# An antibody Fv against a helix-turn-helix protein

The target was a helix-turn-helix protein from Burkholderiales, possibly one domain of a longer chain. Its site combined a helix carrying basic side chains, the adjoining loop, and a later helix with a partly nonpolar face.

Target sequence: MDNKNTATQQASARQLIADIKAATGLSEAQIAKRLGISQPTVNRIVNGQGDCKTSTWMAITVLHQQVCLRPAPGNH

Starting design: VH: QVQLVQSGAEVKKPGSSVKVSCKASGGTFRNSIIGWVRQAPGQGLEWMGVILVIYRAADYPQRFQGRVTITADESTATAYMELRSLRSDDTAVYYCARTGDFFDEDDPVDYWGQGTLVTVSS VL: DIQMTQSPSSLSASVGDRVTITCRASDMDPYALNWYQHKPGEAPKLLIYSASNLQTGVPSRFSGSGSGTDFTLTINNLQPEDFATYYCQQRGIIRTSFGGGTKVEIK

Backbone model:
């Protein structure tokens, strides 16, 4: 549980967003909306540009857990 | 279902600290996303920060950075908010709320504590 | 960060009136735009979640609408117990912001 290292957070955030896109098919705008951040912020993270705030990293981690690590196969 | 019970009212002097507790019952505390909100007299609701209990990871708005610490103790199912270097304008009712679940995206239900009045006066 | 501008800051109305409160997000379409009722001495109460969904136990005279950056809370047939302050909220997963509130006073 290492969410204080900005370089590690930025690299992790990029991969987590890629996983979210792959699992959901959501656009960057739709992901930004789900995360409560701007689309330009998502785009910068995807392109490895600029720092990722801890709050943004935390939000991405929660979303990733909910949509990637716990896929919903139509459960009954 | 989740219930949140907060510690009782406090009267504090400027320059001191306050630590408000928020004990959860029901649900799975470890999965909780717990936020803190305050309302000063005559003012609106003000967001103070949040904790992901599972990671003990907290985040705060810039104006509270350095003055607020939000923590959680899984063994007692209790979240805490500590506000340091108190000023008279920190007089407010402080609420904890379970605003989400780390694992369940579609949980729209809020659970709120009853509020804790903190009065800061000389 | 999303800024939430709520209007009006206060209003006066009679029992039976239809009341409309607006909330504008700065330059983003918020994912979870919620509405809360807050009365003195009580915790805030969720009324509407995700712009238009009525929370369980909330009277159907409350409704929410809107999309993009502009959102509305409507109270039809205003009742004496509806005297309260109403807040819009943009709820991100981690970061949350509230509007400035609208105090509804009953004449």
């Amino acid at each position: 549980m290492d969410n204080k290292n900005t370089a590690t957070q930025q690299a992790s955030a990029r991969q987590l967003i890629a996983d979210i896109k792959a699992a959901t098919g959501l656009s960057e705008a739709q992901i930004a909306k789900r995360l409560g951040i701007s689309q330009p912020t998502v785009n910068r993270i995807v392109n490895g540009q600029g720092d990722c705030k801890t709050s943004t990293w935390m939000a991405i981690t929660v979303l990733h857990q909910q949509v990637c690590l716990r896929p919903a196969p139509g459960n009954h | 279902q989740v219930q949140l019970v907060q510690s009782g009212a406090e009267v504090k002097k400027p320059g001191s600290s306050v630590k408000v507790s928020c004990k959860a019952s029901g649900g799975t505390f470890r999965n909780s996303i717990i936020g803190w909100v305050r309302q000063a007299p005559g003012q609106g609701l003000e967001w103070m920060g949040v904790i992901l209990v599972i990671y003990r990871a907290a985040d705060y708005p810039q104006r509270f950075q350095g003055r607020v610490t939000i923590t959680a103790d899984e063994s007692t199912a209790t979240a805490y908010m500590e506000l340091r270097s108190l000023r008279s304008d920190d007089t407010a009712v402080y609420y904890c709320a379970r605003t989400g679940d780390f694992f369940d995206e579609d949980d729209p239900v809020d659970y709120w504590g009853q509020g804790t009045l903190v009065t800061v006066s000389s | 960060d999303i800024q939430m501008t709520q209007s009006p800051s206060s209003l006066s109305a009679s029992v039976g009136d239809r009341v409309t409160i607006t909330c504008r997000a700065s330059d983003m379409d918020p994912y979870a735009l919620n509405w809360y009722q807050h009365k003195p001495g009580e915790a805030p109460k969720l009324l509407i979640y995700s712009a238009s969904n009525l929370q369980t136990g909330v009277p159907s005279r409350f409704s929410g609408s809107g999309s993009g950056t502009d959102f509305t809370l409507t109270i039809n047939n205003l009742q004496p117990e509806d005297f309260a302050t109403y807040y819009c909220q943009q709820r991100g997963i981690i970061r949350t912001s509230f509007g400035g509130g609208t105090k509804v006073e009953i004449k």

All structures and binding outcomes here came from computer prediction, and none was measured in an experiment. Numbering runs sequentially along each chain, and binder residues are marked VH or VL.

At the start, VH Leu52, VH Phe102, VL Ile93 and VL Ile94 lay against the target helix bearing Met58, Ala59 and Val62. VL Asp29 and VH Glu105 formed salt bridges with target Lys33 and Arg34, respectively. Each round altered the working design, the best so far, and was compared with it.

## CDR-H3, CDR-H2 and CDR-L1

Round 1 made VH D104T, and the modelled interface improved. VH Asp104 had only grazed target Gln66, whereas threonine made a backbone hydrogen bond to it. Because the bond involved backbone, the uncharged side chain may have helped by settling the loop. VH Glu105 and VL Ile93 lost some packing, but the change was carried forward.

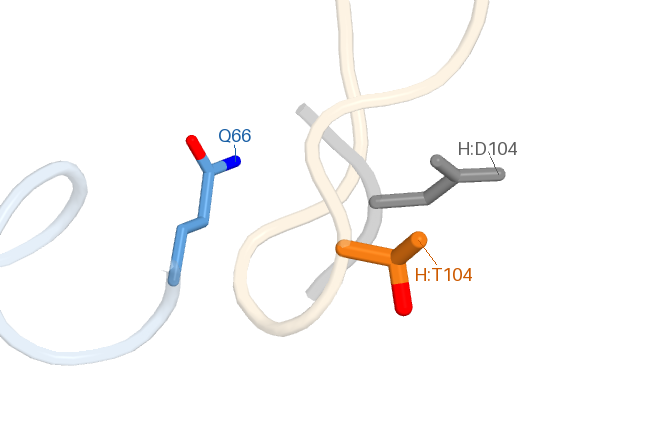
VH D104T beside target Gln66, with the old side chain gray, the new one orange and target residues blue. The close-ups each come from a single predicted structure, whose polar contacts are dashed; a bond that most other predictions lack is treated as absent in the text.

In round 2, VH L52I + VL Y31D was predicted to bind more weakly and was dropped. VH Leu52 had rested on target Met58 and Val62, and VL Tyr31 on target Lys33 and Arg34. Neither replacement kept a steady contact, even though aspartate might seem suited to basic neighbors. The pose shifted and the VH Thr104 hydrogen bond disappeared, with neither change singled out as the cause.

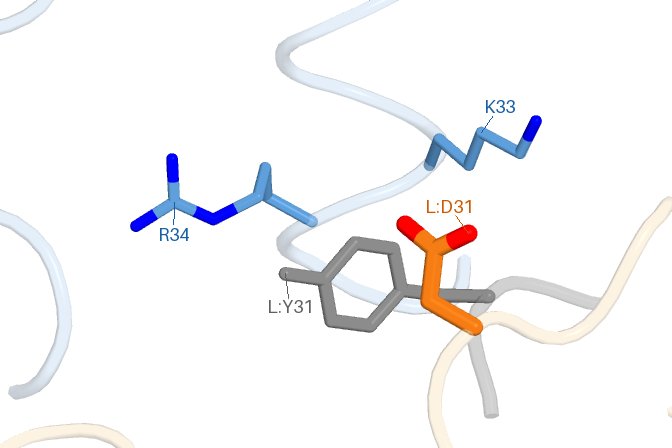
VL Y31D with target Lys33 and Arg34.

Round 3 tried VH Y55F, which underperformed badly in silico. VH Tyr55 had packed against target Thr61, and without its hydroxyl the binder could not be placed reliably. That contact did not explain so large an effect, and tyrosine stayed.

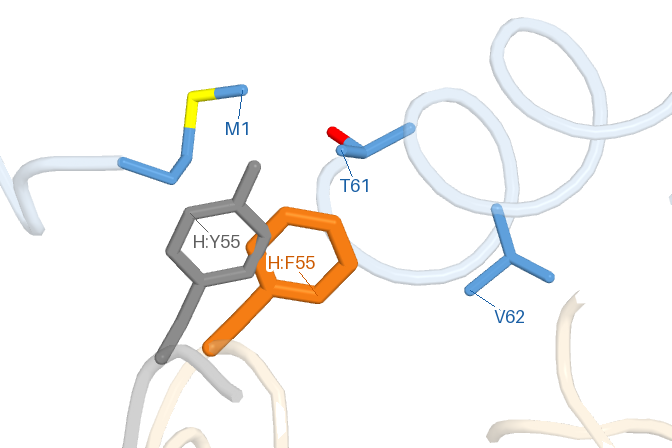
VH Y55F laid onto the earlier pose, near target Thr61 and Val62.

With VL Y31Q in round 4, predicted binding was essentially unchanged. Glutamine gave up the ring's packing on target Lys33 and Arg34, but hydrogen-bonded to the Arg34 backbone and touched target Gly36. A neutral polar side chain apparently offered an even trade, and the change was not adopted.

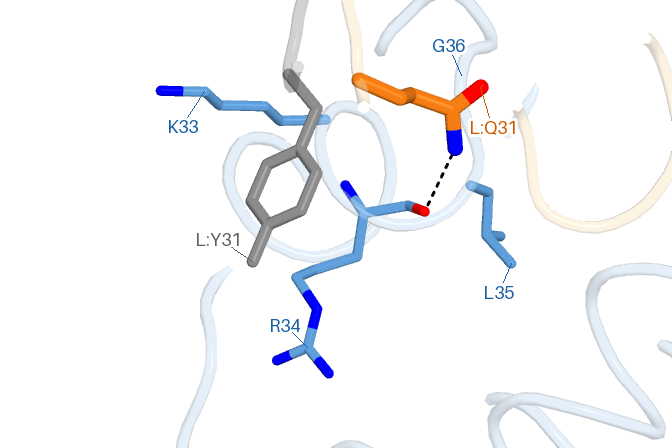
VL Y31Q beside target Lys33 through Gly36.

Round 5 introduced VH A58F, and the predicted effect was strongly negative. VH Ala58 had scarcely reached target Met58, and the variant had no dependable pose. The bulky ring may have disturbed CDR-H2, so proximity to a nonpolar residue did not guarantee room for more packing. Alanine remained.

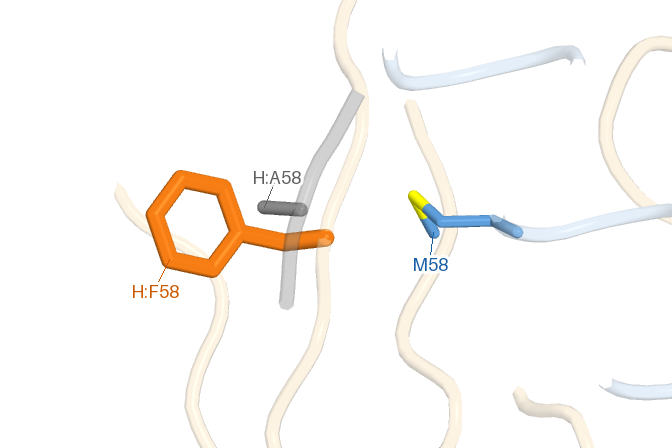
VH A58F near target Met58.

VH D59Y, in round 6, was expected to be a much weaker binder. VH Asp59 had lain against target Ser55 and Met58, while the tyrosine variant found no convincing placement. Added bulk, lost charge or both could have been responsible, and aspartate was retained.

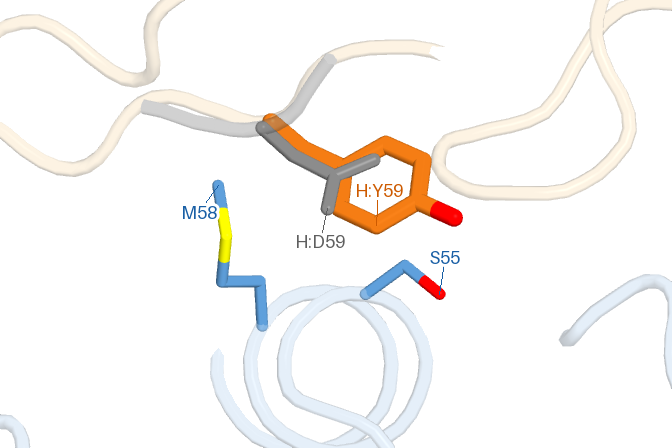
VH D59Y laid onto the earlier pose, with target Ser55 and Met58.

## The helix face and the light-chain loops

Round 7 combined VH L52M + VL I94L, and the modelled interface improved greatly. VH Met52 kept leucine's contacts with target Met58 and Val62 and also reached Ser55 and Ala59. VL Leu94 kept isoleucine's packing on target Ser55 and Ala59, let go of Met58, and formed a backbone-to-backbone hydrogen bond with target Leu35.

The pose shifted, bringing VH Tyr55 onto target Met58 and Val62 and VH Asp59 into a salt bridge with target Lys53, at the cost of some packing elsewhere. Flexible methionine and the different branching of leucine plausibly let the loops fit more closely, although their contributions could not be separated. Both entered the working design.

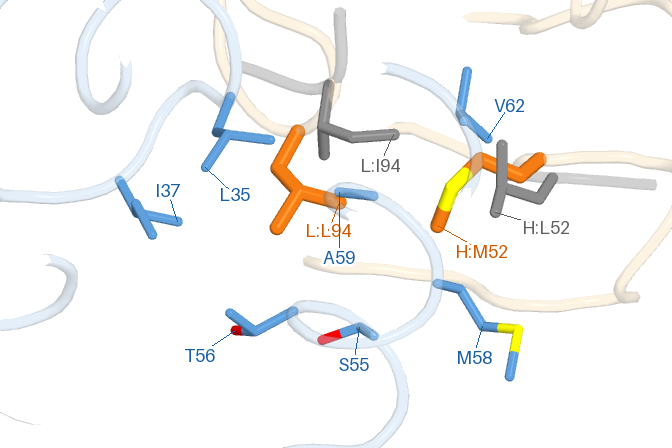
VH L52M + VL I94L with target Leu35, Ser55, Met58, Ala59 and Val62, the old binder laid onto the new pose.

In round 8, VL D27Y + VL R95N was predicted to bind far more weakly. VL Asp27 had touched target Ala29, but tyrosine held no steady contact. VL Asn95 kept arginine's contact with target Gly36 and removed a positive charge near target Lys53. Any relief from repulsion was apparently outweighed as the pose moved and VH Met52 and VH Tyr55 lost part of their packing. The pair was discarded.

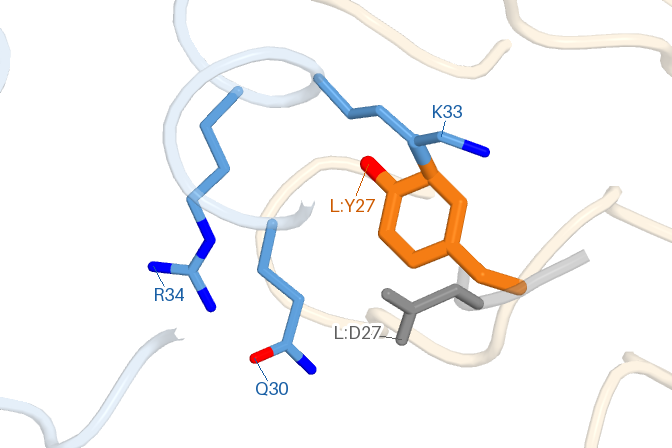
VL D27Y near target Gln30, Lys33 and Arg34, the old binder laid onto the new pose.

## Around target Arg34 and the polar rim

Round 9 tested VH E105T, and the modelled interface deteriorated sharply. VH Glu105 had packed on target Arg34 and Gln66 and formed a salt bridge with the arginine. Threonine is shorter and neutral, so losing that reach and charge probably contributed to the lack of a reliable pose. Glutamate stayed.

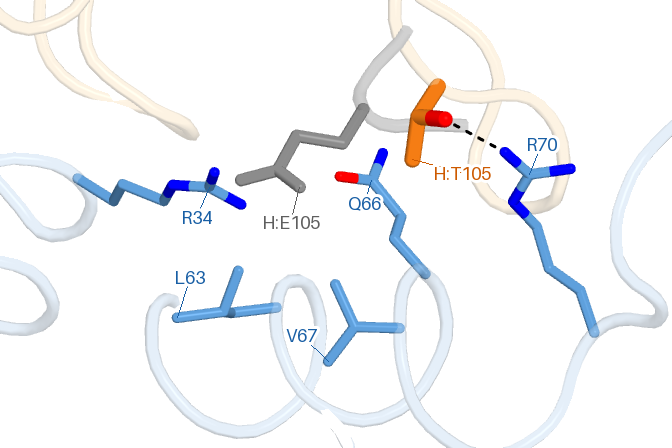
VH E105T with target Arg34, Leu63 and Gln66.

VL Y31K followed in round 10, with a strongly negative predicted effect. VL Tyr31 had packed against target Arg34, and the lysine variant could not be positioned with confidence. Repulsion between two positive charges was a plausible reason, especially as neutral glutamine had been tolerated earlier. Tyrosine was kept.

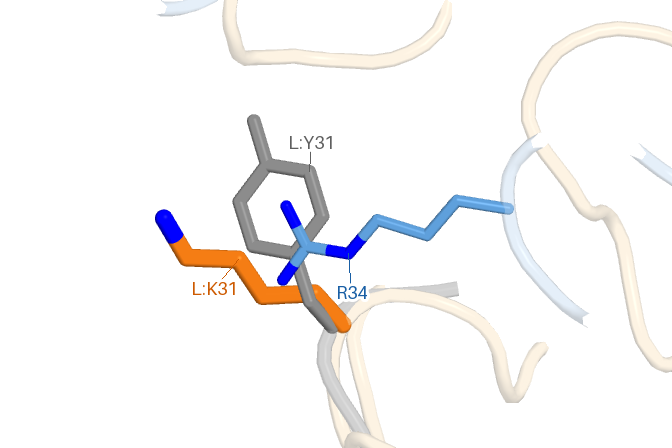
VL Y31K laid onto the earlier pose, beside target Arg34.

Round 11 applied VH Y55F to the updated working design, and it again underperformed heavily in silico. VH Tyr55 now lay across target Met58, Thr61 and Val62, yet the similar phenylalanine gave no trustworthy pose. No hydrogen bond from the hydroxyl was evident to explain this, and the change was rejected.

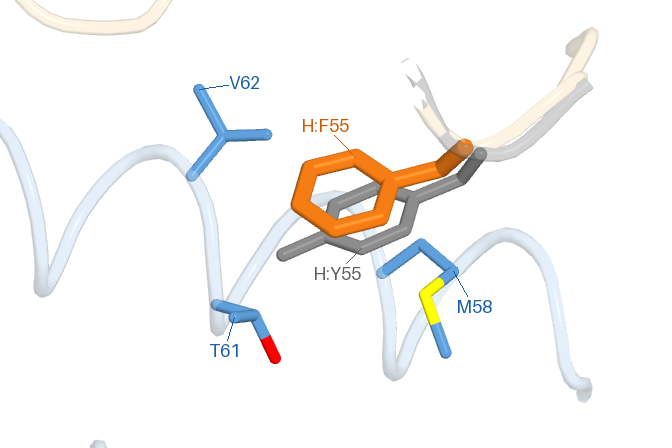
VH Y55F laid onto the earlier pose, with target Met58, Thr61 and Val62.

Round 12 paired VH D59N + VL D29Y, giving what was expected to be a far weaker binder. VH Asp59 had formed a salt bridge with target Lys53 and a hydrogen bond to Ser55. VL Asp29 had packed on target Gln30 and Lys33 and paired with Arg34. Removing both acids may explain why no credible pose emerged, though the new ring's bulk could also have mattered. Neither change was kept.

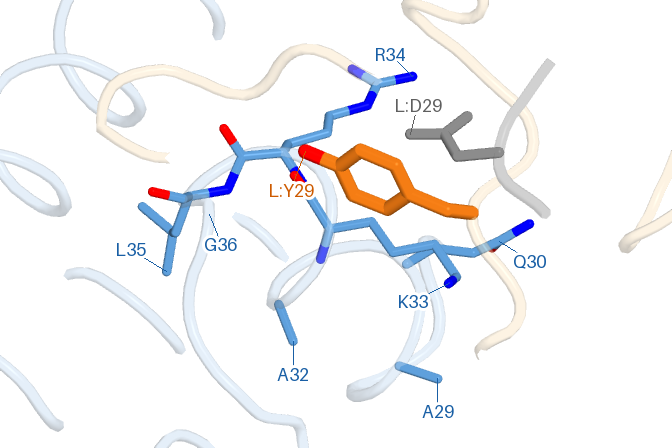
VL D29Y laid onto the earlier pose, near target Gln30, Lys33 and Arg34.

## The aromatic contacts and CDR-L3

In round 13, VH Y55F + VH F103S left predicted binding about level. VH Phe55 reproduced tyrosine's packing on target Met58, Thr61 and Val62. VH Ser103 only brushed the target where phenylalanine had packed on Gln65 and Pro71, and VH Glu105 lost its packing on target Arg34. The tyrosine hydroxyl was therefore dispensable in this context, although the contacts did not reveal why VH Y55F had fared so differently alone. The working design stood.

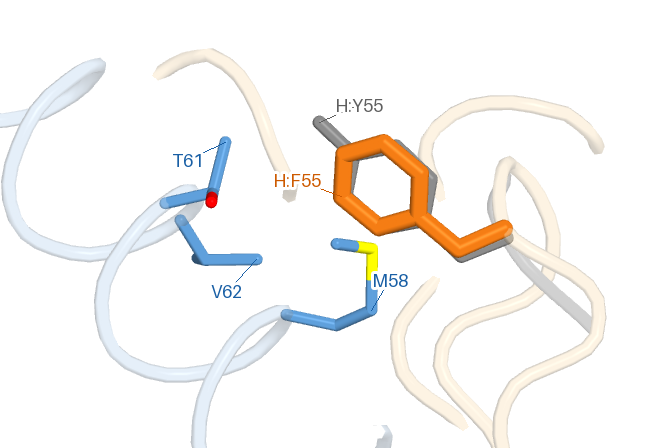
VH Y55F against target Met58, Thr61 and Val62.

With VH E105M + VL L94M in round 14, the modelled interface deteriorated markedly. VH Met105 still touched target Gln66 but lost the salt bridge to Arg34. VL Met94 packed on target Met58 and Ala59, giving up Ser55 and the backbone bond to Leu35. The pose shifted, and new packing elsewhere came with losses at VH Met52 and VH Tyr55. The result was consistent with a need for glutamate's charge, without isolating it, and the pair was set aside.

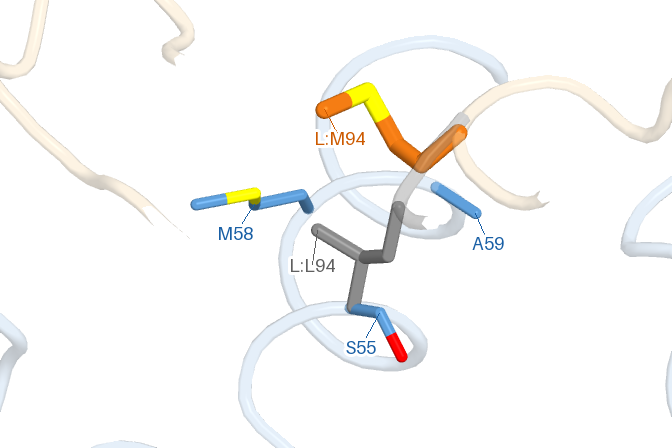
VL L94M with target Ser55, Met58 and Ala59, the old binder laid onto the new pose.

Round 15 made VL G92E + VL L94I, which was predicted to bind much more weakly and was not kept. VL Gly92 had sat lightly beside target Lys33 through Gly36, and VL Leu94 had bonded to the target Leu35 backbone. No reliable pose remained. Glutamate may have crowded the loop despite the nearby positive charges, or restoring isoleucine may have undone the closer fit.

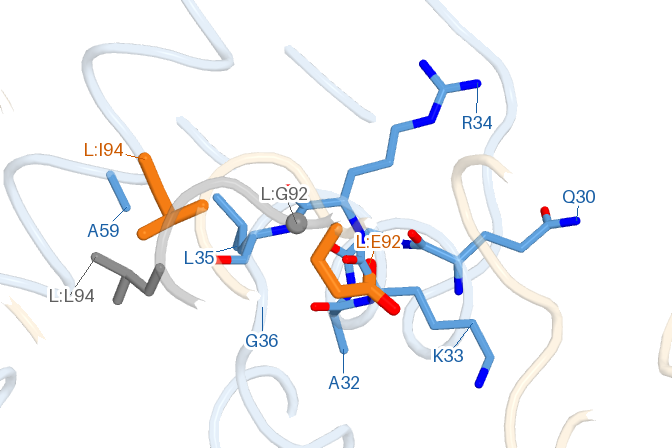
VL G92E + VL L94I laid onto the earlier pose, near target Lys33 through Gly36 and Ala59.

## What the target asked of a binder

The best design came from round 7 and carried VH D104T + VH L52M + VL I94L. It had a confidently modelled interface and far outperformed the starting design in silico.

Final design: VH: QVQLVQSGAEVKKPGSSVKVSCKASGGTFRNSIIGWVRQAPGQGLEWMGVIMVIYRAADYPQRFQGRVTITADESTATAYMELRSLRSDDTAVYYCARTGDFFTEDDPVDYWGQGTLVTVSS VL: DIQMTQSPSSLSASVGDRVTITCRASDMDPYALNWYQHKPGEAPKLLIYSASNLQTGVPSRFSGSGSGTDFTLTINNLQPEDFATYYCQQRGILRTSFGGGTKVEIK

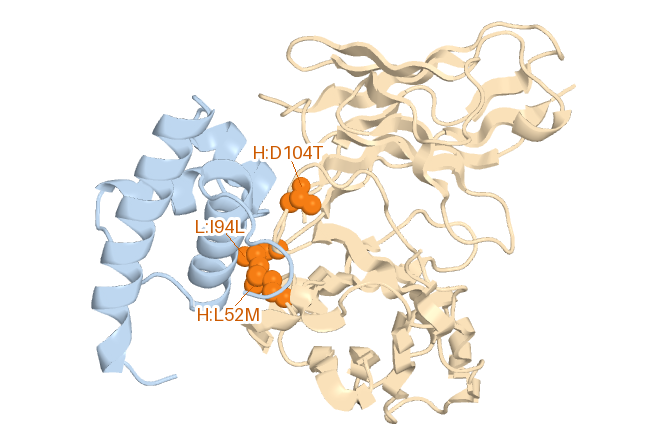
The whole final complex, with the target pale blue, the binder pale orange and side chains that differ from the start as orange spheres.

The predictions favored nonpolar side chains over target Met58, Ala59 and Val62: methionine at VH 52 together with leucine at VL 94, alongside VL Ile93 and the rings of VH Tyr55 and VH Phe102. VL Ile93 and VL Leu94 also supplied backbone hydrogen bonds at target Arg34 and Leu35. Threonine was preferred to aspartate at VH 104, although its bond to target Gln66 was not among the final contacts.

Around this core, the predictions favored keeping acids opposite the target's basic residues, with VH Glu105 and VL Asp29 facing Arg34 and VH Asp59 facing Lys53. The evidence was clearest for VH Glu105. VL 31 accepted tyrosine or, in the earlier pose, glutamine. The changes to avoid, by these predictions, were lysine at VL 31, bulky rings at VH 58 or VH 59, removal of the salt-bridging acids, and VH Y55F on its own.